Engineer: How does a binder grip a surface crowded with acidic and polar side chains, all of which are comfortable in water? That is the problem at this site on an aminoglycoside 3'-phosphotransferase from Bacteroidota.

The target sequence is: MDISKDVKNQLDKYFGNYTTTQISGGSTNAELFRVTTDESKSFILKKQIYSNHNVSLKYDYQNYLWLDVKIPVPKIIFYEQLSDFELLCMTELQGKTLEYYFDKIETEEIIKQYAISLKKLHSLKIDNTALVQHLDLKISKARFNLDSGLIDFTDLQPENQTYSPEELFVKLLSIKPSDYELVFTHGDYCFDNLIFDNHNLSGFIDIGNGGIADKYQDIALAVRNIRDNFRPEMVDIFYKVYGLDKPNKNKIEFYILLDEFF

The starting nanobody is: QVQLQESGGGLVQAGGSLRLSCAASGSLFRAVYIGWYRQAPGKEREFVAAIKNDGETYYRDSVKGRFTISRDNAKNTVYLQMNSLKPEDTAVYYCAAFRPYGHKREKYWGQGTQVTVSS

Backbone model:
Amino acid sequence: MDISKDVKNQLDKYFGNYTTTQISGGSTNAELFRVTTDESKSFILKKQIYSNHNVSLKYDYQNYLWLDVKIPVPKIIFYEQLSDFELLCMTELQGKTLEYYFDKIETEEIIKQYAISLKKLHSLKIDNTALVQHLDLKISKARFNLDSGLIDFTDLQPENQTYSPEELFVKLLSIKPSDYELVFTHGDYCFDNLIFDNHNLSGFIDIGNGGIADKYQDIALAVRNIRDNFRPEMVDIFYKVYGLDKPNKNKIEFYILLDEFF
Amino acid sequence: QVQLQESGGGLVQAGGSLRLSCAASGSLFRAVYIGWYRQAPGKEREFVAAIKNDGETYYRDSVKGRFTISRDNAKNTVYLQMNSLKPEDTAVYYCAAFRPYGHKREKYWGQGTQVTVSS
């Protein structure tokens, strides 16, 4: 499948000879392409149409720049805003998602690497140049999604499906944390957003929700991912390796519930 | 691709019982949970009960103590035992299965089976 003229014009600014291949599996509003040059170098091009419901690629761009040389992430080649869509081009990380390894590597090792990788990210020294993910703004967006009919209630965890949407939002506010342990968070920390070359972390991807927030923003999603894919007791391996002596169950509950509005 | 087929609906008097079945074709081994939903005329579809892959069960408050969800892995089938039925339980009952898929869940729905409770 050929790329559009507009996309080709942008790629021609940055590459000499190249070929493109469309990658299946992008989101509804996004297309992914592999760009291959004569020297067998490989790049990822993301094309995303503008939407009120999607996070703009500008935040991916800003977060990748902030993370560059601090932790393994793609290197940015360019970011461009066009009239109808955005383009983000970056180096291709070598390897496969952590999910690819589920049936190839022992479960305990998968969970150890998942925890080690998050601990590395959360150990970065933060400063005032990183994006901030304000909890009150995220709660306001959750309210907007609820009011706009954007939430499919059959996607919720079963225990949350026993409530009406309004009851869930009241519950969310009732368990809102009052204190935060601020780190640079991934913001969408799931097995699909880590690239491994066998046992070695190649990097983090899909960082557009990233920024300074409570570490439990990521820990809660990690716990949900482990529970969804493995036996519940495997979460204890994650806690031990990450270094959570006494996991904050209330924060875990809060951030899992918050994510259900998205 | 998973396909779900409900059976066991019908007409019953108030106070009576029905057992709904949800038989799956294809693999359900990776489903996070399987649930029952219902939709009465003029109403939105509502949650009734669910069973997770670890055996934990969840119920809408209005059916707790009257309805029991169970799973027979050998037959690849989920059941909803409905006792002490009330006219307000009248609805089309839908079975659904949910599997993990990255940070999304794939959903598979049945066609529905009618339950009518006469006064």

Analyst: It has to replace the water it displaces with hydrogen bonds, complementary charges and close packing. The structures and binding effects here are all predictions, and experiments might show something different. Numbering is sequential along each chain, with no antibody scheme.

Engineer: What does Y33W do, in the binder's CDR1?

Analyst: It is predicted to be helpful and becomes the current lead. Tyr33 rests against the target's Pro158 and hydrogen bonds to Gln161 and the backbone of Thr154 and Leu156. Trp33 keeps only the proline contact, so its broader ring may cover Pro158 well enough to outweigh the lost bonds.

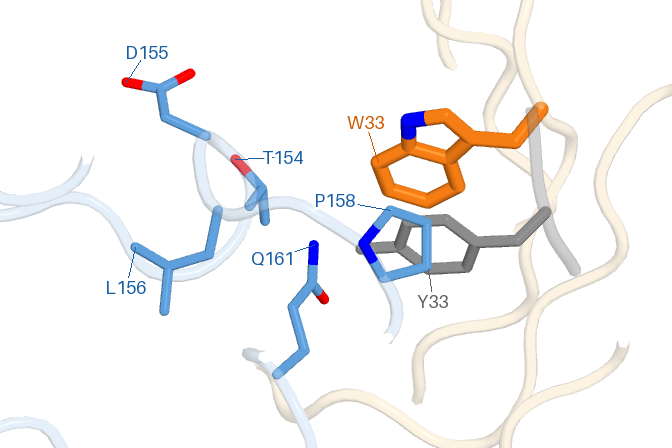
Y33W near target Thr154, Leu156, Pro158 and Gln161, with the old side chain gray, the new one orange and target residues blue. The close-ups each come from a single predicted structure, whose polar contacts are dashed; a bond that most other predictions lack is treated as absent in the text.

Engineer: What about W33V together with R105L in CDR3?

Analyst: Predicted binding is far weaker, so the lead stands. Val33 still touches the target's Pro158. Leu105 removes a positive charge from beside target Arg224, but only grazes Asp155, Gln157 and Asp228. CDR3 gains hydrogen bonds elsewhere, while binder Lys52 loses its salt bridge to target Glu159. Either smaller side chain could account for the decline.

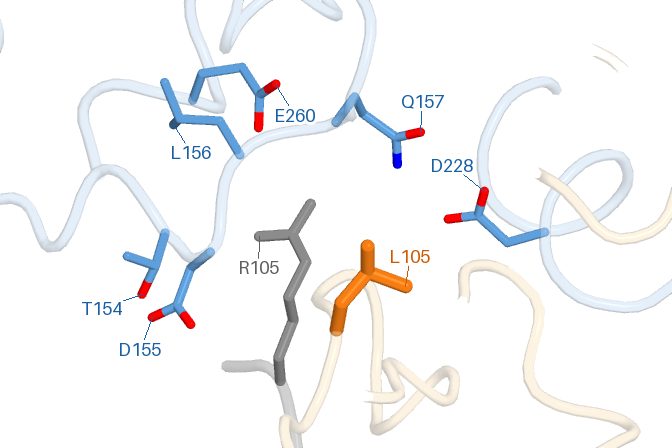
R105L with target Asp155, Gln157 and Asp228.

Engineer: And Y58N, in CDR2?

Analyst: It is predicted to be harmless, with no gain, and is not kept. Asn58 lies against the target's Pro158 and Glu159 as Tyr58 does, which suggests the ring is dispensable here. Elsewhere, binder Glu56 approaches the like-charged Glu159, and the backbone of binder Gly102 gains a hydrogen bond to target Asp192.

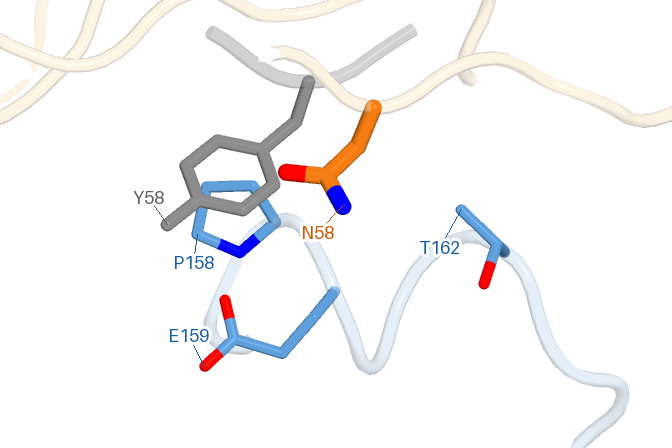
Y58N with target Pro158, Glu159 and Thr162.

Engineer: How does Y101S fare, in CDR3?

Analyst: It scores far above the current lead and replaces it. Tyr101 leans on the target's Glu99, whereas Ser101 uses its backbone to hydrogen bond with Asn225 and Asn229. Binder Trp33 also gains contact with target Leu156 and Gln157, and binder Tyr37 bonds to the backbone of Thr154. A compact side chain probably lets the loop settle where its main chain can reach the target.

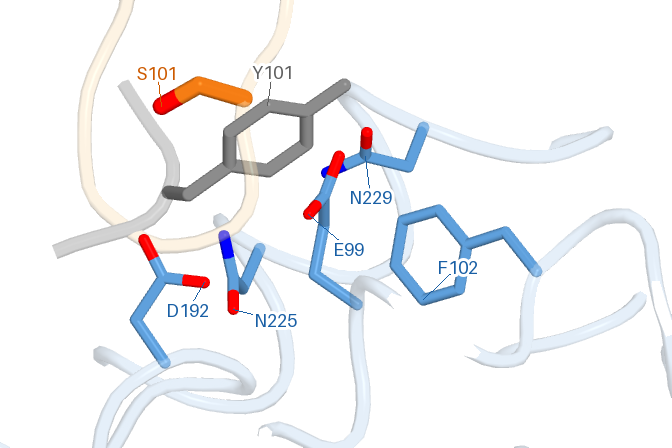
Y101S with target Glu99, Asp192, Asn225 and Asn229.

Engineer: What happens with K52Y in CDR2 plus F98H in CDR3?

Analyst: This candidate is expected to be a stronger binder, and both mutations carry forward. Tyr52 preserves the lysine's contact with target Pro158 and trades its salt bridge with Glu159 for a hydrogen bond. Phe98 simply touches target Thr154, while His98 hydrogen bonds to that residue's backbone. Binder Arg105 also gains a bond to target Gln157. Both new rings offer polar groups to a polar surface, but their contributions cannot be separated.

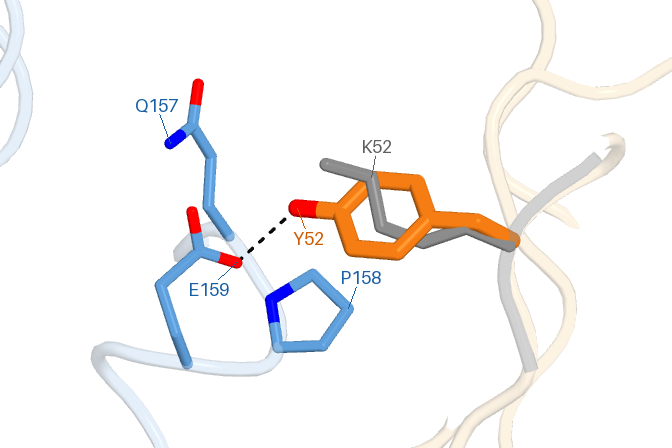
K52Y with target Gln157, Pro158 and Glu159.

Engineer: What does S101L do?

Analyst: It is predicted to be harmful, so serine stays. Leu101 lacks the backbone bonds to target Asn225 and Asn229 and only brushes Asp192. Next door, Gly102 loses its main-chain pairing with target Phe191 and Asp192, though it finds another bond to Asp192. As with tyrosine, bulk here seems to unseat the loop.

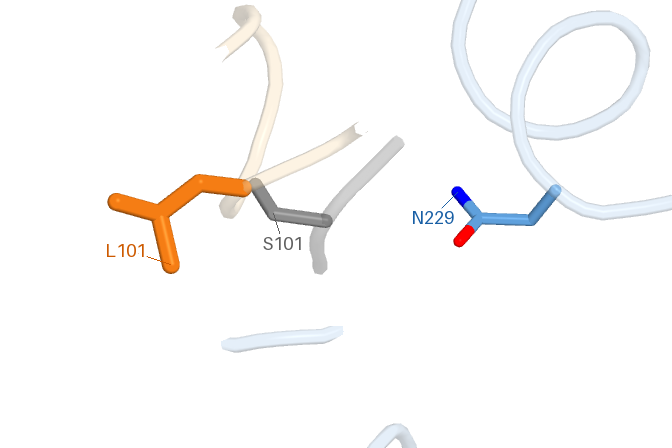
S101L with target Asn229.

Engineer: And A50L, in CDR2?

Analyst: Predicted binding is much weaker, and the mutation is dropped. Ala50 sits against the target's Pro158, and Leu50 reaches Gln161 as well. Binder Phe47 gains contact with target Thr162, but binder Arg105 loses its packing against Gln157 and Arg224. The likely problem is space, with leucine shifting the binder enough to disturb contacts elsewhere.

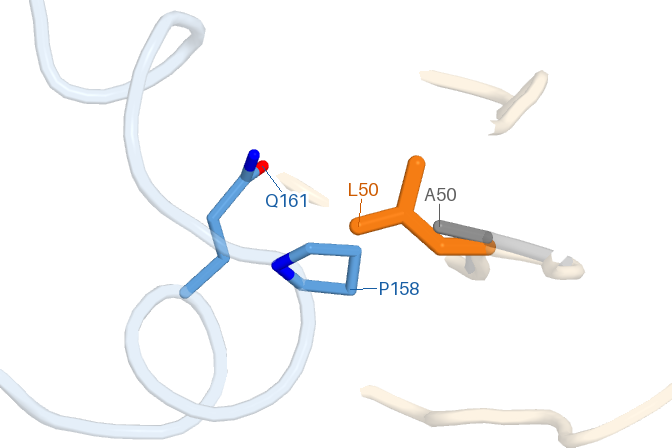
A50L with target Pro158 and Gln161.

Engineer: What about K104R, in CDR3?

Analyst: It scores level with the current lead, which keeps lysine. Either side chain forms a salt bridge with the target's Asp259, so the shape of the positive group appears to matter little.

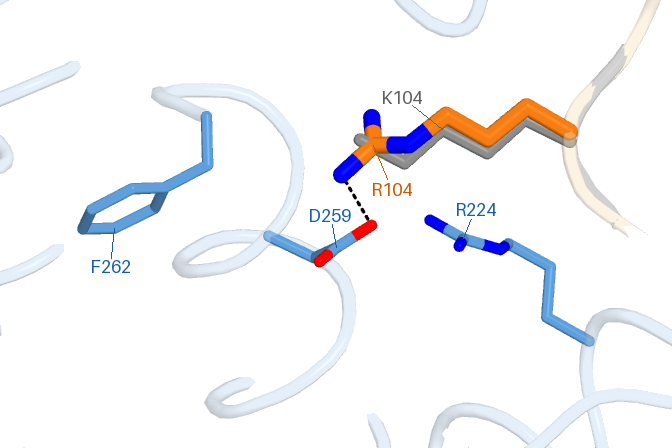
K104R with target Arg224, Asp259 and Phe262.

Engineer: How does W33L compare?

Analyst: It scores far below the lead, so tryptophan remains. Leu33 still meets the target's Pro158, but binder Tyr58 loses contact with Thr162, and binder Arg105 moves off Gln157 and away from Arg224. Being hydrophobic is apparently not enough. Flat aromatic faces stack well on proline, which would also fit the poor showing of the candidate carrying valine here.

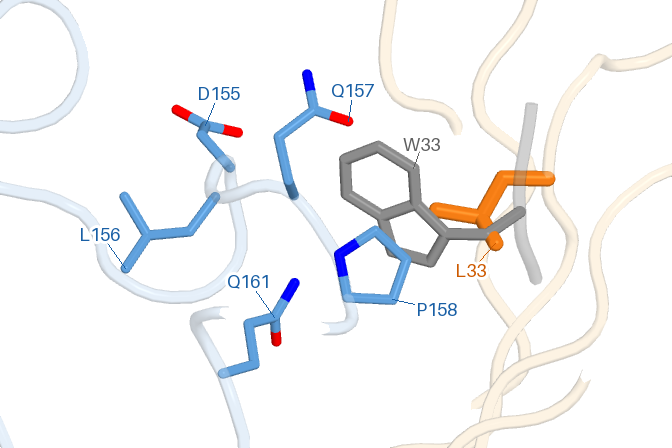
W33L with target Leu156, Gln157, Pro158 and Gln161.

Engineer: What does H103S do, in CDR3?

Analyst: Predicted binding is essentially unchanged, and histidine stays. His103 hydrogen bonds to target Asp188, nestles against Asp188, Cys190 and Asp192, and bonds through its backbone to Asp192 and Asn225. Ser103 retains only the packing against Asp192 and the backbone bond to Asn225. The contacts do not explain why that loss costs so little.

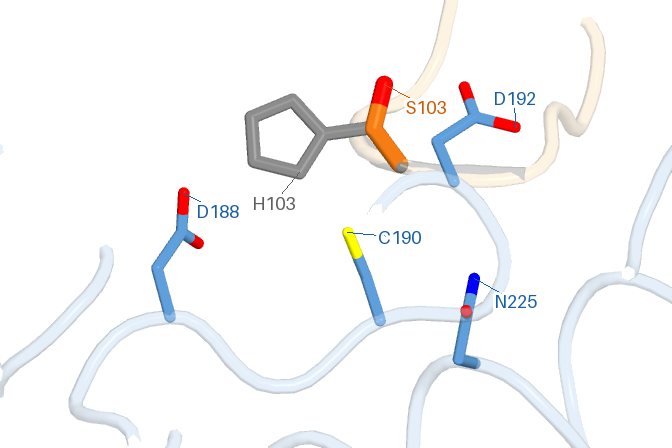
H103S with target Asp188, Cys190, Asp192 and Asn225.

Engineer: And A50V combined with K104R?

Analyst: That candidate is expected to be a weaker binder and is set aside. Val50 touches target Pro158 as alanine does, and binder Phe47 again picks up Thr162. Arg104 keeps the salt bridge to target Asp259 but now lies near the positive Arg224. Since K104R alone makes little difference, valine is the likelier cause, in line with crowding at position 50, though repulsion may contribute.

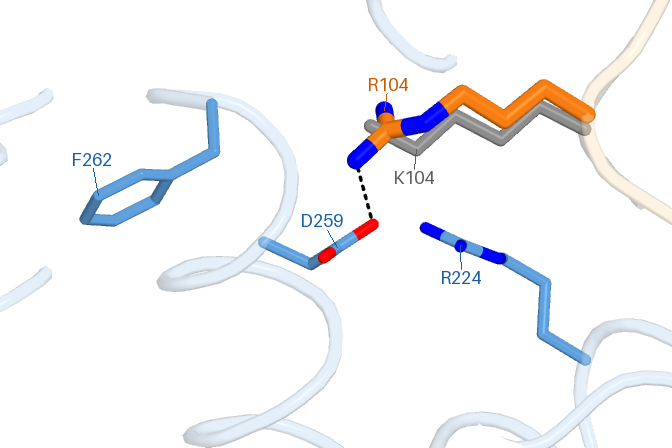
K104R with target Arg224, Asp259 and Phe262.

Engineer: What about V32L in CDR1 with Y52F?

Analyst: The pair is predicted to be harmful, and neither is adopted. Leu32 contacts the target's Asp228 as Val32 does. Phe52 stays on Pro158 but has no hydroxyl to bond with Glu159, and binder Tyr58 loses target Thr162. The missing hydroxyl is a plausible cause, although the larger residue at position 32 cannot be excluded.

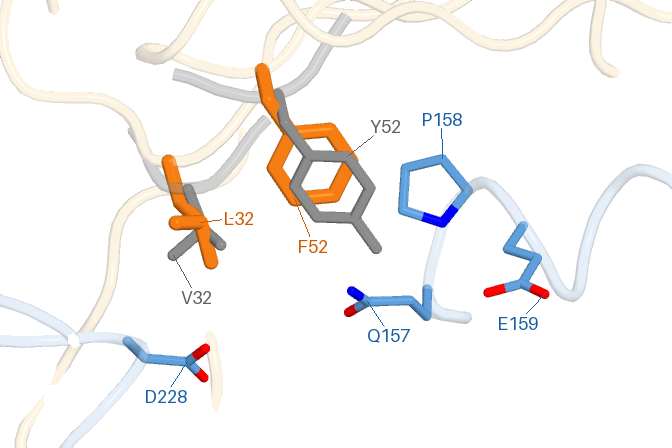
Y52F and V32L with target Pro158, Glu159 and Asp228.

Engineer: How do H98T and G102Y fare together?

Analyst: They score far below the current lead, which is unchanged. Thr98 gives up the histidine's bond to the target's Thr154 backbone and finds no lasting partner. Tyr102 lies against target Glu99 and Asp192, without glycine's main-chain bonds to Phe191 and Asp192. Binder Ser101 lets go of Asn225 and Asn229, and Tyr58 of Thr162. New contacts from binder Lys107 to Thr154 do not appear to compensate. Both mutations remove hydrogen bonds, so both may contribute.

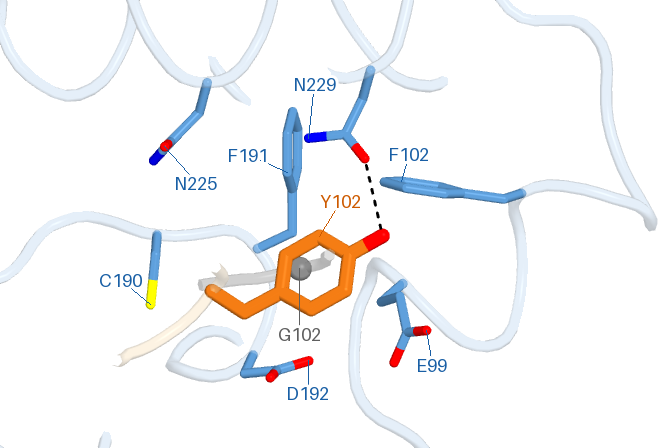
G102Y with target Glu99, Phe191, Asp192, Asn225 and Asn229.

Engineer: And G102N by itself?

Analyst: Predicted binding is weaker, so glycine is retained. Asn102 touches target Asp192, but the main-chain pairing with Phe191 and Asp192 is gone. Binder Ser101 again loses its bonds to Asn225 and Asn229, and His103 no longer packs against target Asp188. Two quite different side chains accompany much the same disruption, suggesting that the loop needs glycine's small size or backbone freedom.

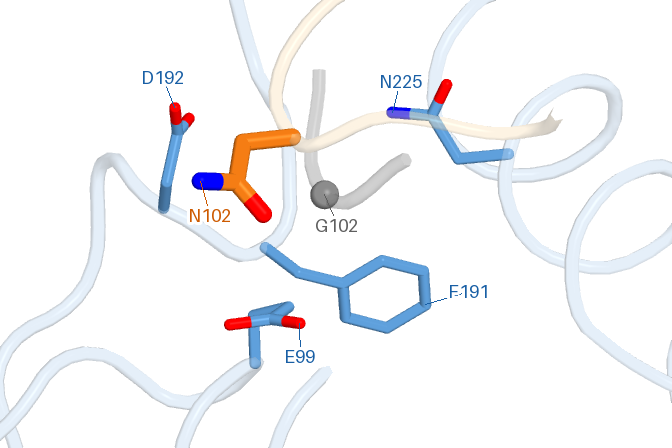
G102N with target Glu99, Phe191, Asp192 and Asn225.

Engineer: What does S101T do?

Analyst: It is predicted to be harmless but no better, so the lead keeps serine. Thr101 makes the same backbone bonds to target Asn225 and Asn229. There seems to be room for an extra methyl group, though not for leucine or tyrosine.

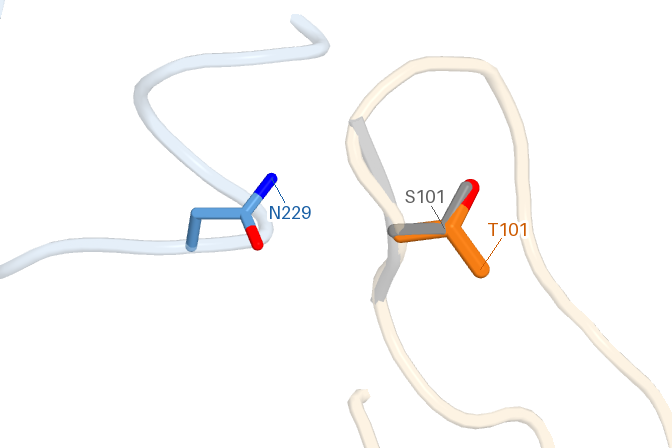
S101T with target Asn229.

Engineer: Which candidate comes out best overall?

Analyst: The one carrying Y33W, K52Y, F98H and Y101S. It is expected to be a far stronger binder than the start, and its interface is modelled with confidence.

Its sequence is: QVQLQESGGGLVQAGGSLRLSCAASGSLFRAVWIGWYRQAPGKEREFVAAIYNDGETYYRDSVKGRFTISRDNAKNTVYLQMNSLKPEDTAVYYCAAHRPSGHKREKYWGQGTQVTVSS

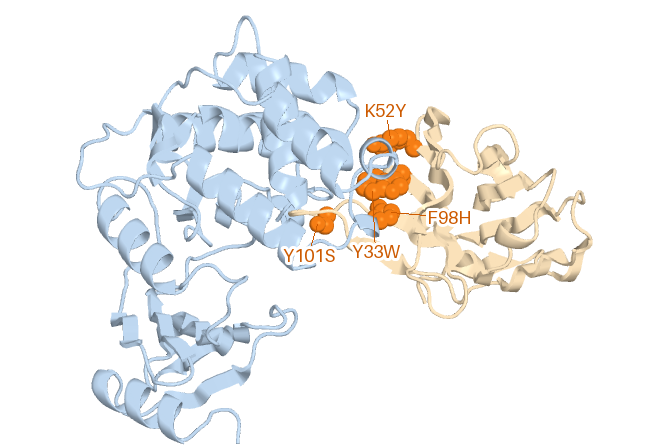
The whole final complex, with the target pale blue, the binder pale orange and the side chains that differ from the start as orange spheres.

Engineer: So what does this target want from a binder?

Analyst: Around the target's Pro158, the predictions favor a broad aromatic ring at binder position 33, with tryptophan ahead of tyrosine, and a small alanine at 50. They favor Tyr52 and His98 as a pair, hydrogen bonding to target Glu159 and the Thr154 backbone.

In CDR3, they favor a loop that binds through its main chain. That means serine or threonine at 101, facing target Asn225 and Asn229, and glycine at 102, pairing with Phe191 and Asp192.

Positive binder residues meet the target's acids: Lys104 pairs with Asp259, Arg105 with Asp228, and Lys107 with Asp152 and Asp155. Framework Tyr37, Phe47 and Trp109 cover the patch formed by target Thr154 and Gln161. No candidate isolates the value of those charges or framework contacts. Asparagine at 58, serine at 103 and arginine at 104 are each tolerated alone.

The predictions argue against an aliphatic residue at 33, anything larger than alanine at 50, bulk at 101 and replacing glycine at 102.